Engineer: The target is UPF0358 protein SAMEA4384403_01712 from Mammaliicoccus: MHYDAEICQKAYDQLYNDSEKILQLIKVQMDNLTMPQCPLYEEVLDTQMFGLQKEVDFAVQIGLVDREKGQTLMASLEKELSKLHDAFTNA

The starting antibody Fv, numbered sequentially along each chain, is: VH: EVQLVESGGGLIQPGGSLRLSCAASGFSLDLDDMSWVRQAPGKGLEWVSVILIFGITYYADSVKGRFTISRDNSKNTLYLQMSSLRAEDTAVYYCARLHQGIMDYWGQGTMVTVSS VL: DIQMTQSPFTLSASVGDRVTITCRASQSISSWLNWYQQKPGKAPKLLIYAASNLQSGVPSRFSGSESGTDFTLTISSLQPEDFATYYCQQYLLDPYTFGQGTKVEIK

Structure prediction before any mutation:
């Protein structure tokens, strides 16, 4: 498919913004490792990641967003989640 | 052929301001996290700041509130805006790419000297 | 903050020696640790990432290992080009702290 560059940029910007929101949730948890943690927070983050993965898959499949850019967004978030998991379980 | 070239260093008086630049080539800044690391003469490495691909930033306590990391993706350039400079900020400043969290490429550094 | 304590601070060795440098984290960091080499007047160079993985282009005489919060960089047979300062770095939690460095000198 061939799209106007403006709509492709808009699609990427939406994915970027959604990714940033999830990263902010991760950052809050990273900044507060010593405080009591809600057990359901990991489930909330996993649900958010699943939803984002579906958005990214859709955008890449229909050609709105480059596969490398979509993979980079997800890999960056997965890296930060792995750090949170390791930090939380070892704290 | 990833390359990082720092510039903007020099001699500045205490209390002054300076902006460092890091021109990147061989990769796009919007695809990797970027970091500044400094080294005072004869001393070890000190992490200064990081900017994630999503624009979230972290700072060392020693520079928090005085330094701002930013980037311009259209110029593929990373910046470090330094203000309220102190003698202890004297160092070689390196920019580094964090690919999957790992500082795999470093620039050659730019020297900042803060002297009264 | 996670403190990274390197030892020794300075190490004198001869070409051919087996060299061991240790880095201790103040808390568990899993395998989120890198090793860097720095020669005078040069930028640091990545040697080992994720505690034990050898970076591409780094000679196989370099290796990394971990046991609990102790991390070790080993040079199996020291070469003339290996005289340098070595740093560990944790990258689990900001600030991504470095050890203070180990200078490897000619005996």
């Amino acid at each position: 498919m061939h799209y106007d560059a403006e709509i492709c940029q808009k699609a990427y910007d939406q994915l970027y913004n959604d990714s940033e929101k999830i990263l902010q949730l991760i950052k809050v948890q990273m900044d507060n490792l010593t405080m009591p943690q809600c057990p359901l927070y990991e489930e909330v983050l996993d649900t958010q990641m699943f939803g984002l993965q579906k958005e990214v898959d859709f955008a890449v499949q229909i050609g709105l967003v480059d596969r490398e850019k979509g993979q980079t967004l997800m890999a960056s978030l997965e890296k930060e989640l792995s750090k949170l998991h390791d930090a939380f379980t070892n704290a | 052929e990833v390359q990082l070239v720092e510039s903007g260093g020099g001699l500045i008086q205490p209390g002054g301001s300076l902006r460092l630049s890091c021109a990147a080539s061989g990769f796009s800044l919007d695809l990797d996290d970027m970091s500044w690391v400094r080294q005072a003469p004869g001393k070890g490495l000190e992490w200064v700041s990081v900017i994630l691909i999503f624009g979230i930033t972290y700072y060392a306590d020693s520079v928090k509130g005085r330094f701002t990391i930013s980037r311009d993706n259209s110029k593929n350039t990373l910046y470090l805006q330094m203000s309220s400079l102190r003698a202890e900020d004297t160092a070689v400043y390196y920019c580094a790419r964090l690919h999957q969290g790992i500082m795999d490429y470093w620039g050659q550094g730019t020297m900042v000297t803060v002297s009264s | 903050d996670i403190q990274m304590t390197q030892s020794p601070f300075t190490l004198s060795a001869s070409v051919g020696d087996r060299v061991t440098i240790t880095c201790r984290a103040s808390q568990s960091i899993s395998s989120w640790l890198n090793w860097y080499q720095q020669k005078p007047g040069k930028a640091p160079k990545l040697l080992i990432y994720a505690a034990s993985n050898l970076q591409s282009g780094v000679p196989s005489r370099f290796s990394g290992s971990e046991s609990g919060t102790d991390f070790t960089l080993t040079i199996s047979s020291l070469q003339p080009e290996d005289f340098a300062t070595y740093y560990c770095q944790q990258y689990l939690l900001d600030p991504y702290t470095f050890g203070q460095g180990t200078k490897v000198e000619i005996k």

Analyst: Every structure and binding outcome here is a computational prediction, not a laboratory measurement.

Engineer: What happens with L:serine 30 to threonine, in the light chain's CDR-L1 loop?

Analyst: The predicted effect is neutral. Both residues hydrogen-bond to target Asp86 and rest against it, so the extra methyl group seems to add little. Serine stays.

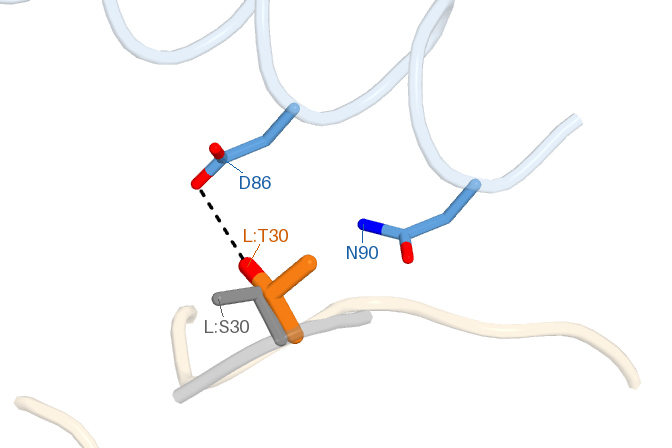
L:serine 30 to threonine, with the old side chain gray, the new one orange, and target Asp86 and Asn90 blue. Dashes in these pictures mark polar contacts in a single prediction; only those that persist from model to model count as bonds in the text.

Engineer: And in the heavy chain, H:leucine 31 to phenylalanine with H:glycine 101 to aspartate?

Analyst: Predicted binding is essentially unchanged, so neither is kept. In CDR-H1, H:Phe31 adds target Glu68 to leucine's contacts with Lys69 and Thr72. In CDR-H3, where glycine only grazes target Lys79, H:Asp101 lies against it and forms a salt bridge with Lys83. However, it also approaches the like-charged target Glu80, and H:Asp33 loses its bridge to Lys79. These changes may cancel.

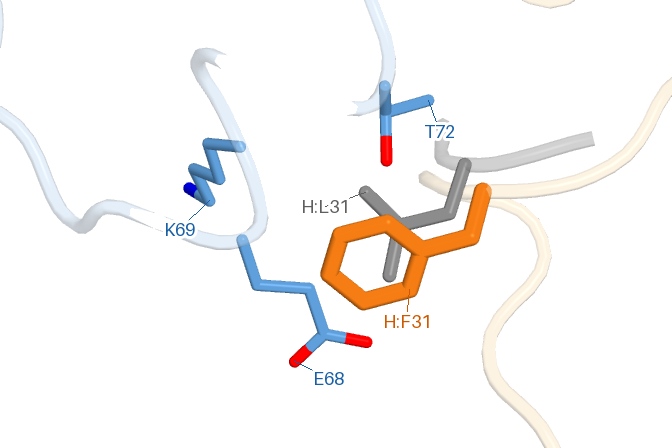
H:leucine 31 to phenylalanine, beside target Glu68, Lys69 and Thr72.

Engineer: How about H:phenylalanine 54 to tyrosine with L:tryptophan 32 to histidine?

Analyst: That is a large predicted loss, and the pair is dropped. H:Phe54 in CDR-H2 occupies a mostly hydrophobic patch including target Tyr16, Leu23, Leu73 and Leu77. L:Trp32 covers target Lys79, Ser82 and Lys83 and hydrogen-bonds to Asp86. The variant cannot be placed reliably. Burying a hydroxyl or shrinking the tryptophan ring could each be costly.

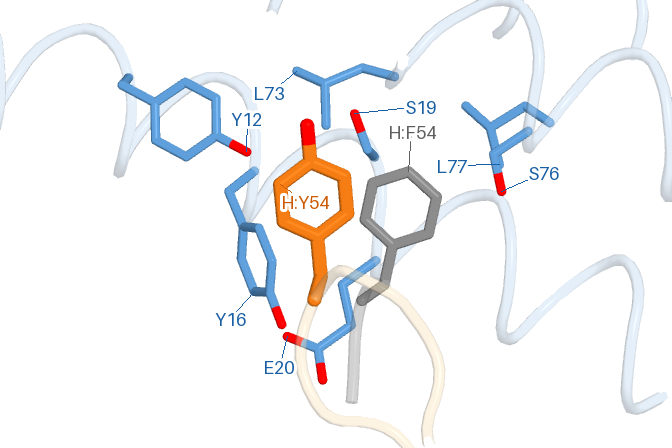
H:phenylalanine 54 to tyrosine, overlaid on the earlier pose near target Tyr16, Leu73 and Leu77.

Engineer: What does L:serine 30 to aspartate do?

Analyst: It is predicted to destabilize the complex, so serine remains. The new geometry is uncertain, but serine's hydrogen-bond partner is target Asp86, which would probably repel another carboxylate.

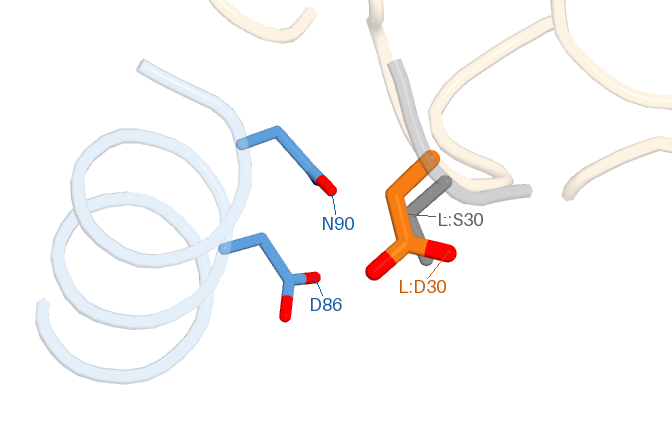
L:serine 30 to aspartate, with target Asp86 and Asn90.

Engineer: What about H:phenylalanine 54 to leucine?

Analyst: The predicted effect is positive, making this the best design so far. Leucine keeps the backbone hydrogen bond to target Tyr16 and the packing against Tyr16, Ser19, Leu23 and Leu77. Both it and H:Ile53 give up contact with target Leu73 and Ser76. A smaller hydrophobic side chain may fit more comfortably, though the contacts alone do not explain the gain.

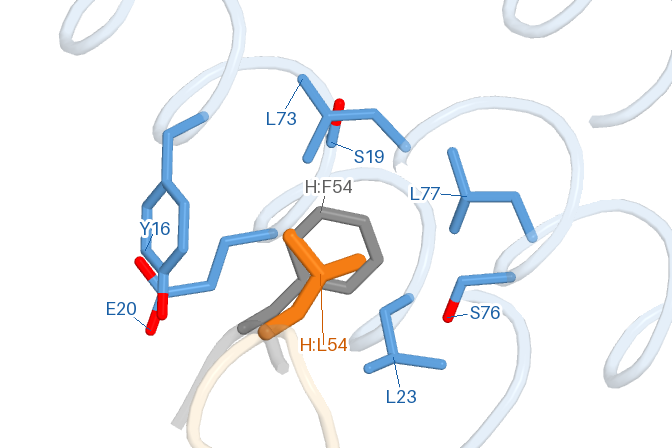
H:phenylalanine 54 to leucine, among target Tyr16, Ser19, Leu23 and Leu77.

Engineer: From there, H:isoleucine 53 to leucine with H:leucine 54 to arginine?

Analyst: The predicted effect is strongly negative, and both are discarded. The existing residues make backbone hydrogen bonds to target Tyr16, and H:Ile53 also touches Thr72. No dependable arrangement emerges for the variant. A charge beside target Leu23 and Leu77 is a plausible cause, but the altered branching at H:53 could contribute.

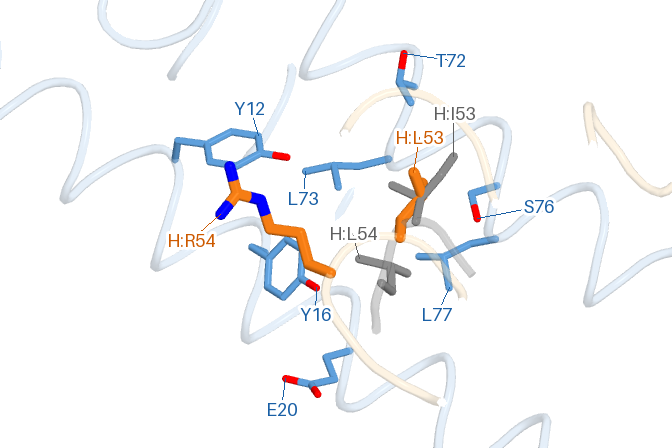
H:isoleucine 53 to leucine and H:leucine 54 to arginine, overlaid on the earlier pose near target Tyr16, Thr72 and Leu77.

Engineer: How does H:glycine 101 to serine fare with L:leucine 93 to phenylalanine?

Analyst: There is no clear predicted gain or loss, so neither carries forward. H:Ser101 adds hydrogen bonds to target Lys79 and Lys83. In CDR-L3, L:Phe93 stays against target Met30 but trades Leu33 for Ala87, while H:Ile56 loses target Lys27. Hydrogen bonds to lysines may be worth little when they merely replace bonds to water.

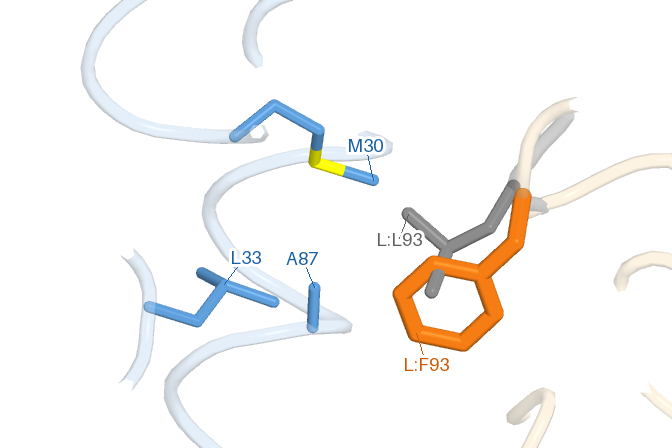
L:leucine 93 to phenylalanine, near target Met30, Leu33 and Ala87.

Engineer: And L:leucine 93 to isoleucine alone?

Analyst: The prediction is level with the best design so far, and leucine stays. Isoleucine only brushes target Met30 and Leu33, where leucine sits snugly, suggesting that this packing contributes little.

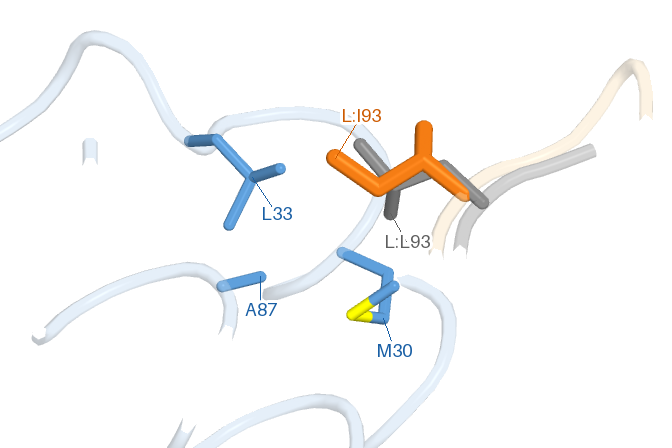
L:leucine 93 to isoleucine, near target Met30, Leu33 and Ala87.

Engineer: What comes of H:leucine 31 to threonine?

Analyst: Its predicted effect is negligible, and it is not adopted. Threonine loses target Lys69 and hardly reaches Thr72, while L:Asp94 comes near the like-charged target Asp31. A large hydrophobic side chain appears dispensable at H:31.

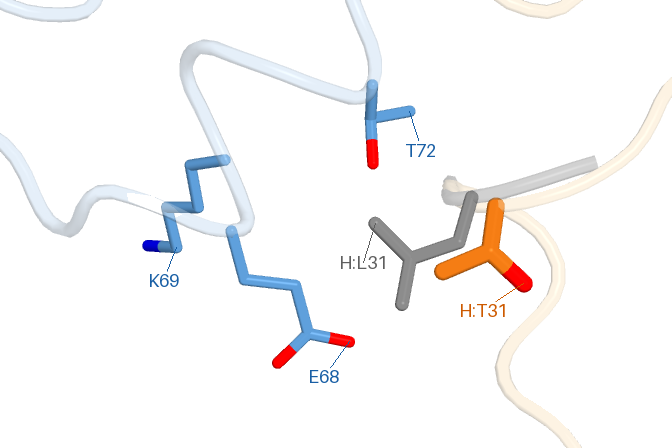
H:leucine 31 to threonine, beside target Glu68, Lys69 and Thr72.

Engineer: What about H:leucine 52 to tyrosine with H:glycine 101 to tyrosine?

Analyst: Together they are predicted to destabilize the complex greatly, so both are left out. H:Leu52 just skims target Leu23 and Glu80, as H:Gly101 does Lys79. Light contact need not mean room for a ring. Crowding at either site is possible, but there is no trustworthy structure to confirm it.

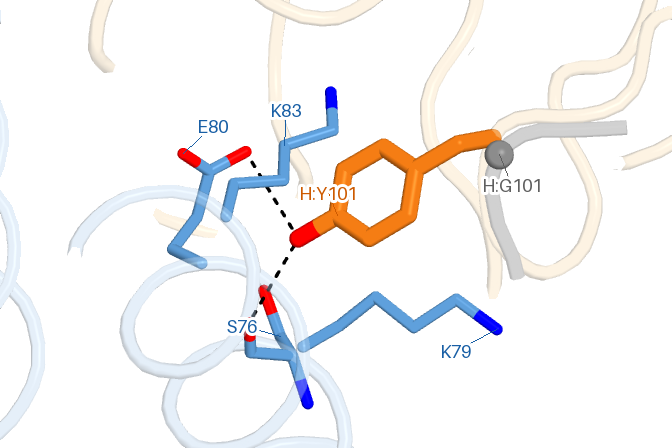
H:glycine 101 to tyrosine, with target Ser76, Lys79, Glu80 and Lys83.

Engineer: And H:aspartate 33 to threonine?

Analyst: This single substitution brings a large predicted loss, so aspartate stays. H:Asp33 in CDR-H1 forms a salt bridge with target Lys79, which uncharged threonine cannot make. The variant's binding mode is unresolved, but losing that charge pair is the likely reason.

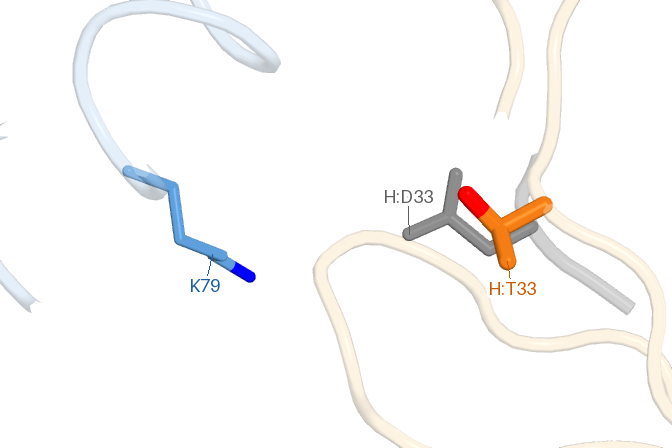
H:aspartate 33 to threonine, with target Lys79.

Engineer: How about H:leucine 29 to isoleucine with H:isoleucine 56 to leucine?

Analyst: The pair is predicted to stabilize the complex, and both join the best design so far. H:29 has no consistent target contact with either residue, and H:56 in CDR-H2 lies against target Leu23 and Lys27 before and after. The contacts do not explain the result, and neither substitution can be credited alone.

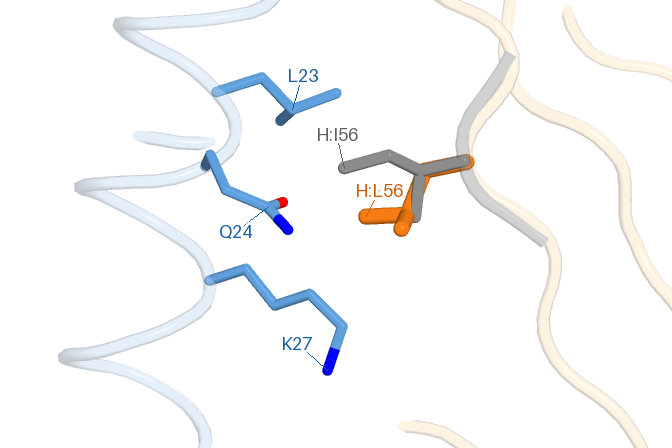
H:isoleucine 56 to leucine, beside target Leu23, Gln24 and Lys27.

Engineer: What does L:aspartate 94 to glutamate do?

Analyst: It gives a predicted gain and is carried forward. Aspartate at this CDR-L3 position makes no lasting target contact, whereas glutamate forms a salt bridge with target Lys27. The extra methylene probably lets the same charge reach its partner. H:Tyr58 also settles against that lysine.

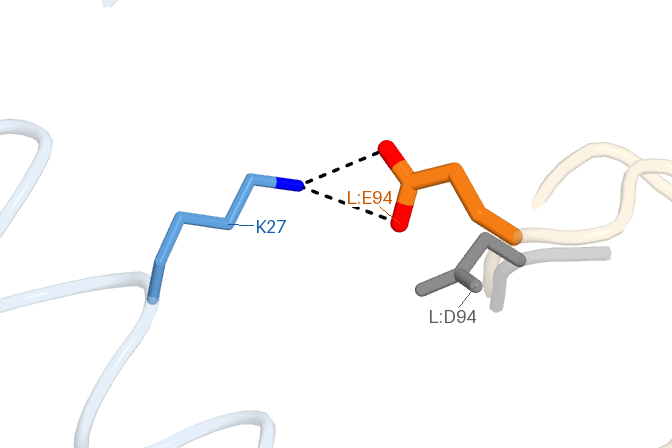
L:aspartate 94 to glutamate, with target Lys27.

Engineer: And H:leucine 31 to alanine with L:tryptophan 32 to tyrosine?

Analyst: Predicted stability stays about the same, so neither is taken. H:Ala31 scarcely meets target Thr72, which leucine rests on. L:Tyr32 retains packing with target Lys83 and Asp86 and the hydrogen bond to Asp86, but loses Lys79 and Ser82. Other contacts shift, including the loss of L:Ser30's hydrogen bond. Tyrosine seems to preserve the core of tryptophan's role.

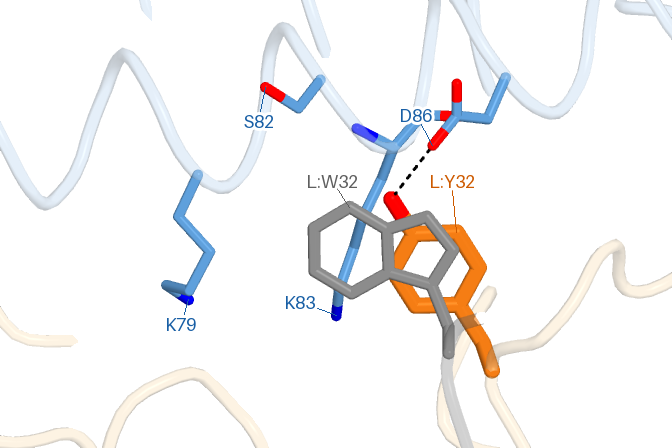
L:tryptophan 32 to tyrosine, with target Lys79, Ser82, Lys83 and Asp86.

Engineer: What happens with H:leucine 52 to tryptophan and L:leucine 92 to glutamine?

Analyst: The predicted effect is sharply negative, and both leucines stay. H:Trp52 presses against target Lys27 and Glu80, where leucine only grazes Leu23 and Lys27. L:Gln92 swaps packing with target Lys83 and Ala87 for a hydrogen bond to the Lys83 backbone. Bulk at H:52 would also fit the earlier tyrosine result, but lost hydrophobic contact at L:92 could matter too.

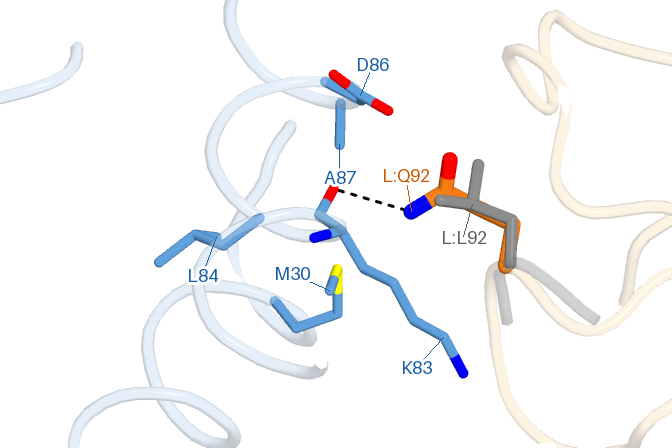
L:leucine 92 to glutamine, near target Met30, Lys83 and Ala87.

Engineer: Which design is best overall?

Analyst: The one combining H:leucine 29 to isoleucine, H:phenylalanine 54 to leucine, H:isoleucine 56 to leucine and L:aspartate 94 to glutamate. It shows a large predicted gain over the start, with a confidently modelled interface.

Its sequence is: VH: EVQLVESGGGLIQPGGSLRLSCAASGFSIDLDDMSWVRQAPGKGLEWVSVILILGLTYYADSVKGRFTISRDNSKNTLYLQMSSLRAEDTAVYYCARLHQGIMDYWGQGTMVTVSS VL: DIQMTQSPFTLSASVGDRVTITCRASQSISSWLNWYQQKPGKAPKLLIYAASNLQSGVPSRFSGSESGTDFTLTISSLQPEDFATYYCQQYLLEPYTFGQGTKVEIK

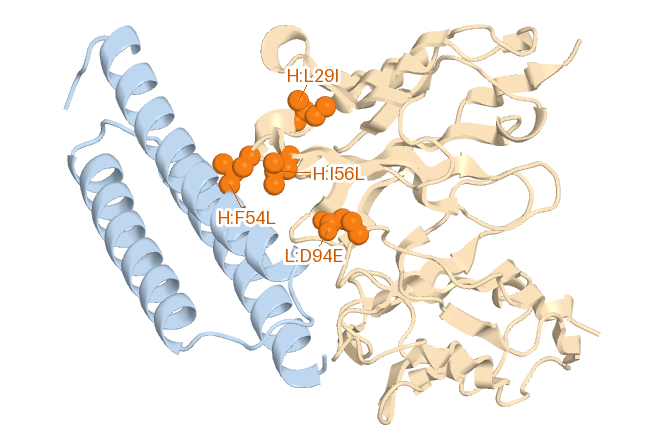
The whole final complex, with the target pale blue, the binder pale orange and the substituted side chains as orange spheres.

Engineer: What does this target want from a binder?

Analyst: The predictions favor aliphatic side chains in CDR-H2: leucine at H:54 against target Tyr16, Leu23 and Leu77, flanked by H:Ile53 and H:Leu56. They also favor acids that reach target lysines, with H:Asp33 meeting Lys79 and the longer L:Glu94 meeting Lys27. Around target Lys83 and Asp86, they support a hydrogen-bonding aromatic, tryptophan or perhaps tyrosine, at L:32, a small hydroxyl residue at L:30, and keeping L:Leu92. H:31 and L:93 look tolerant.

They argue against removing the acid at H:33 or adding one at L:30. Less certainly, because these come only in pairs, they disfavor tyrosine or arginine at H:54, large rings at H:52 or H:101, histidine at L:32 and glutamine at L:92.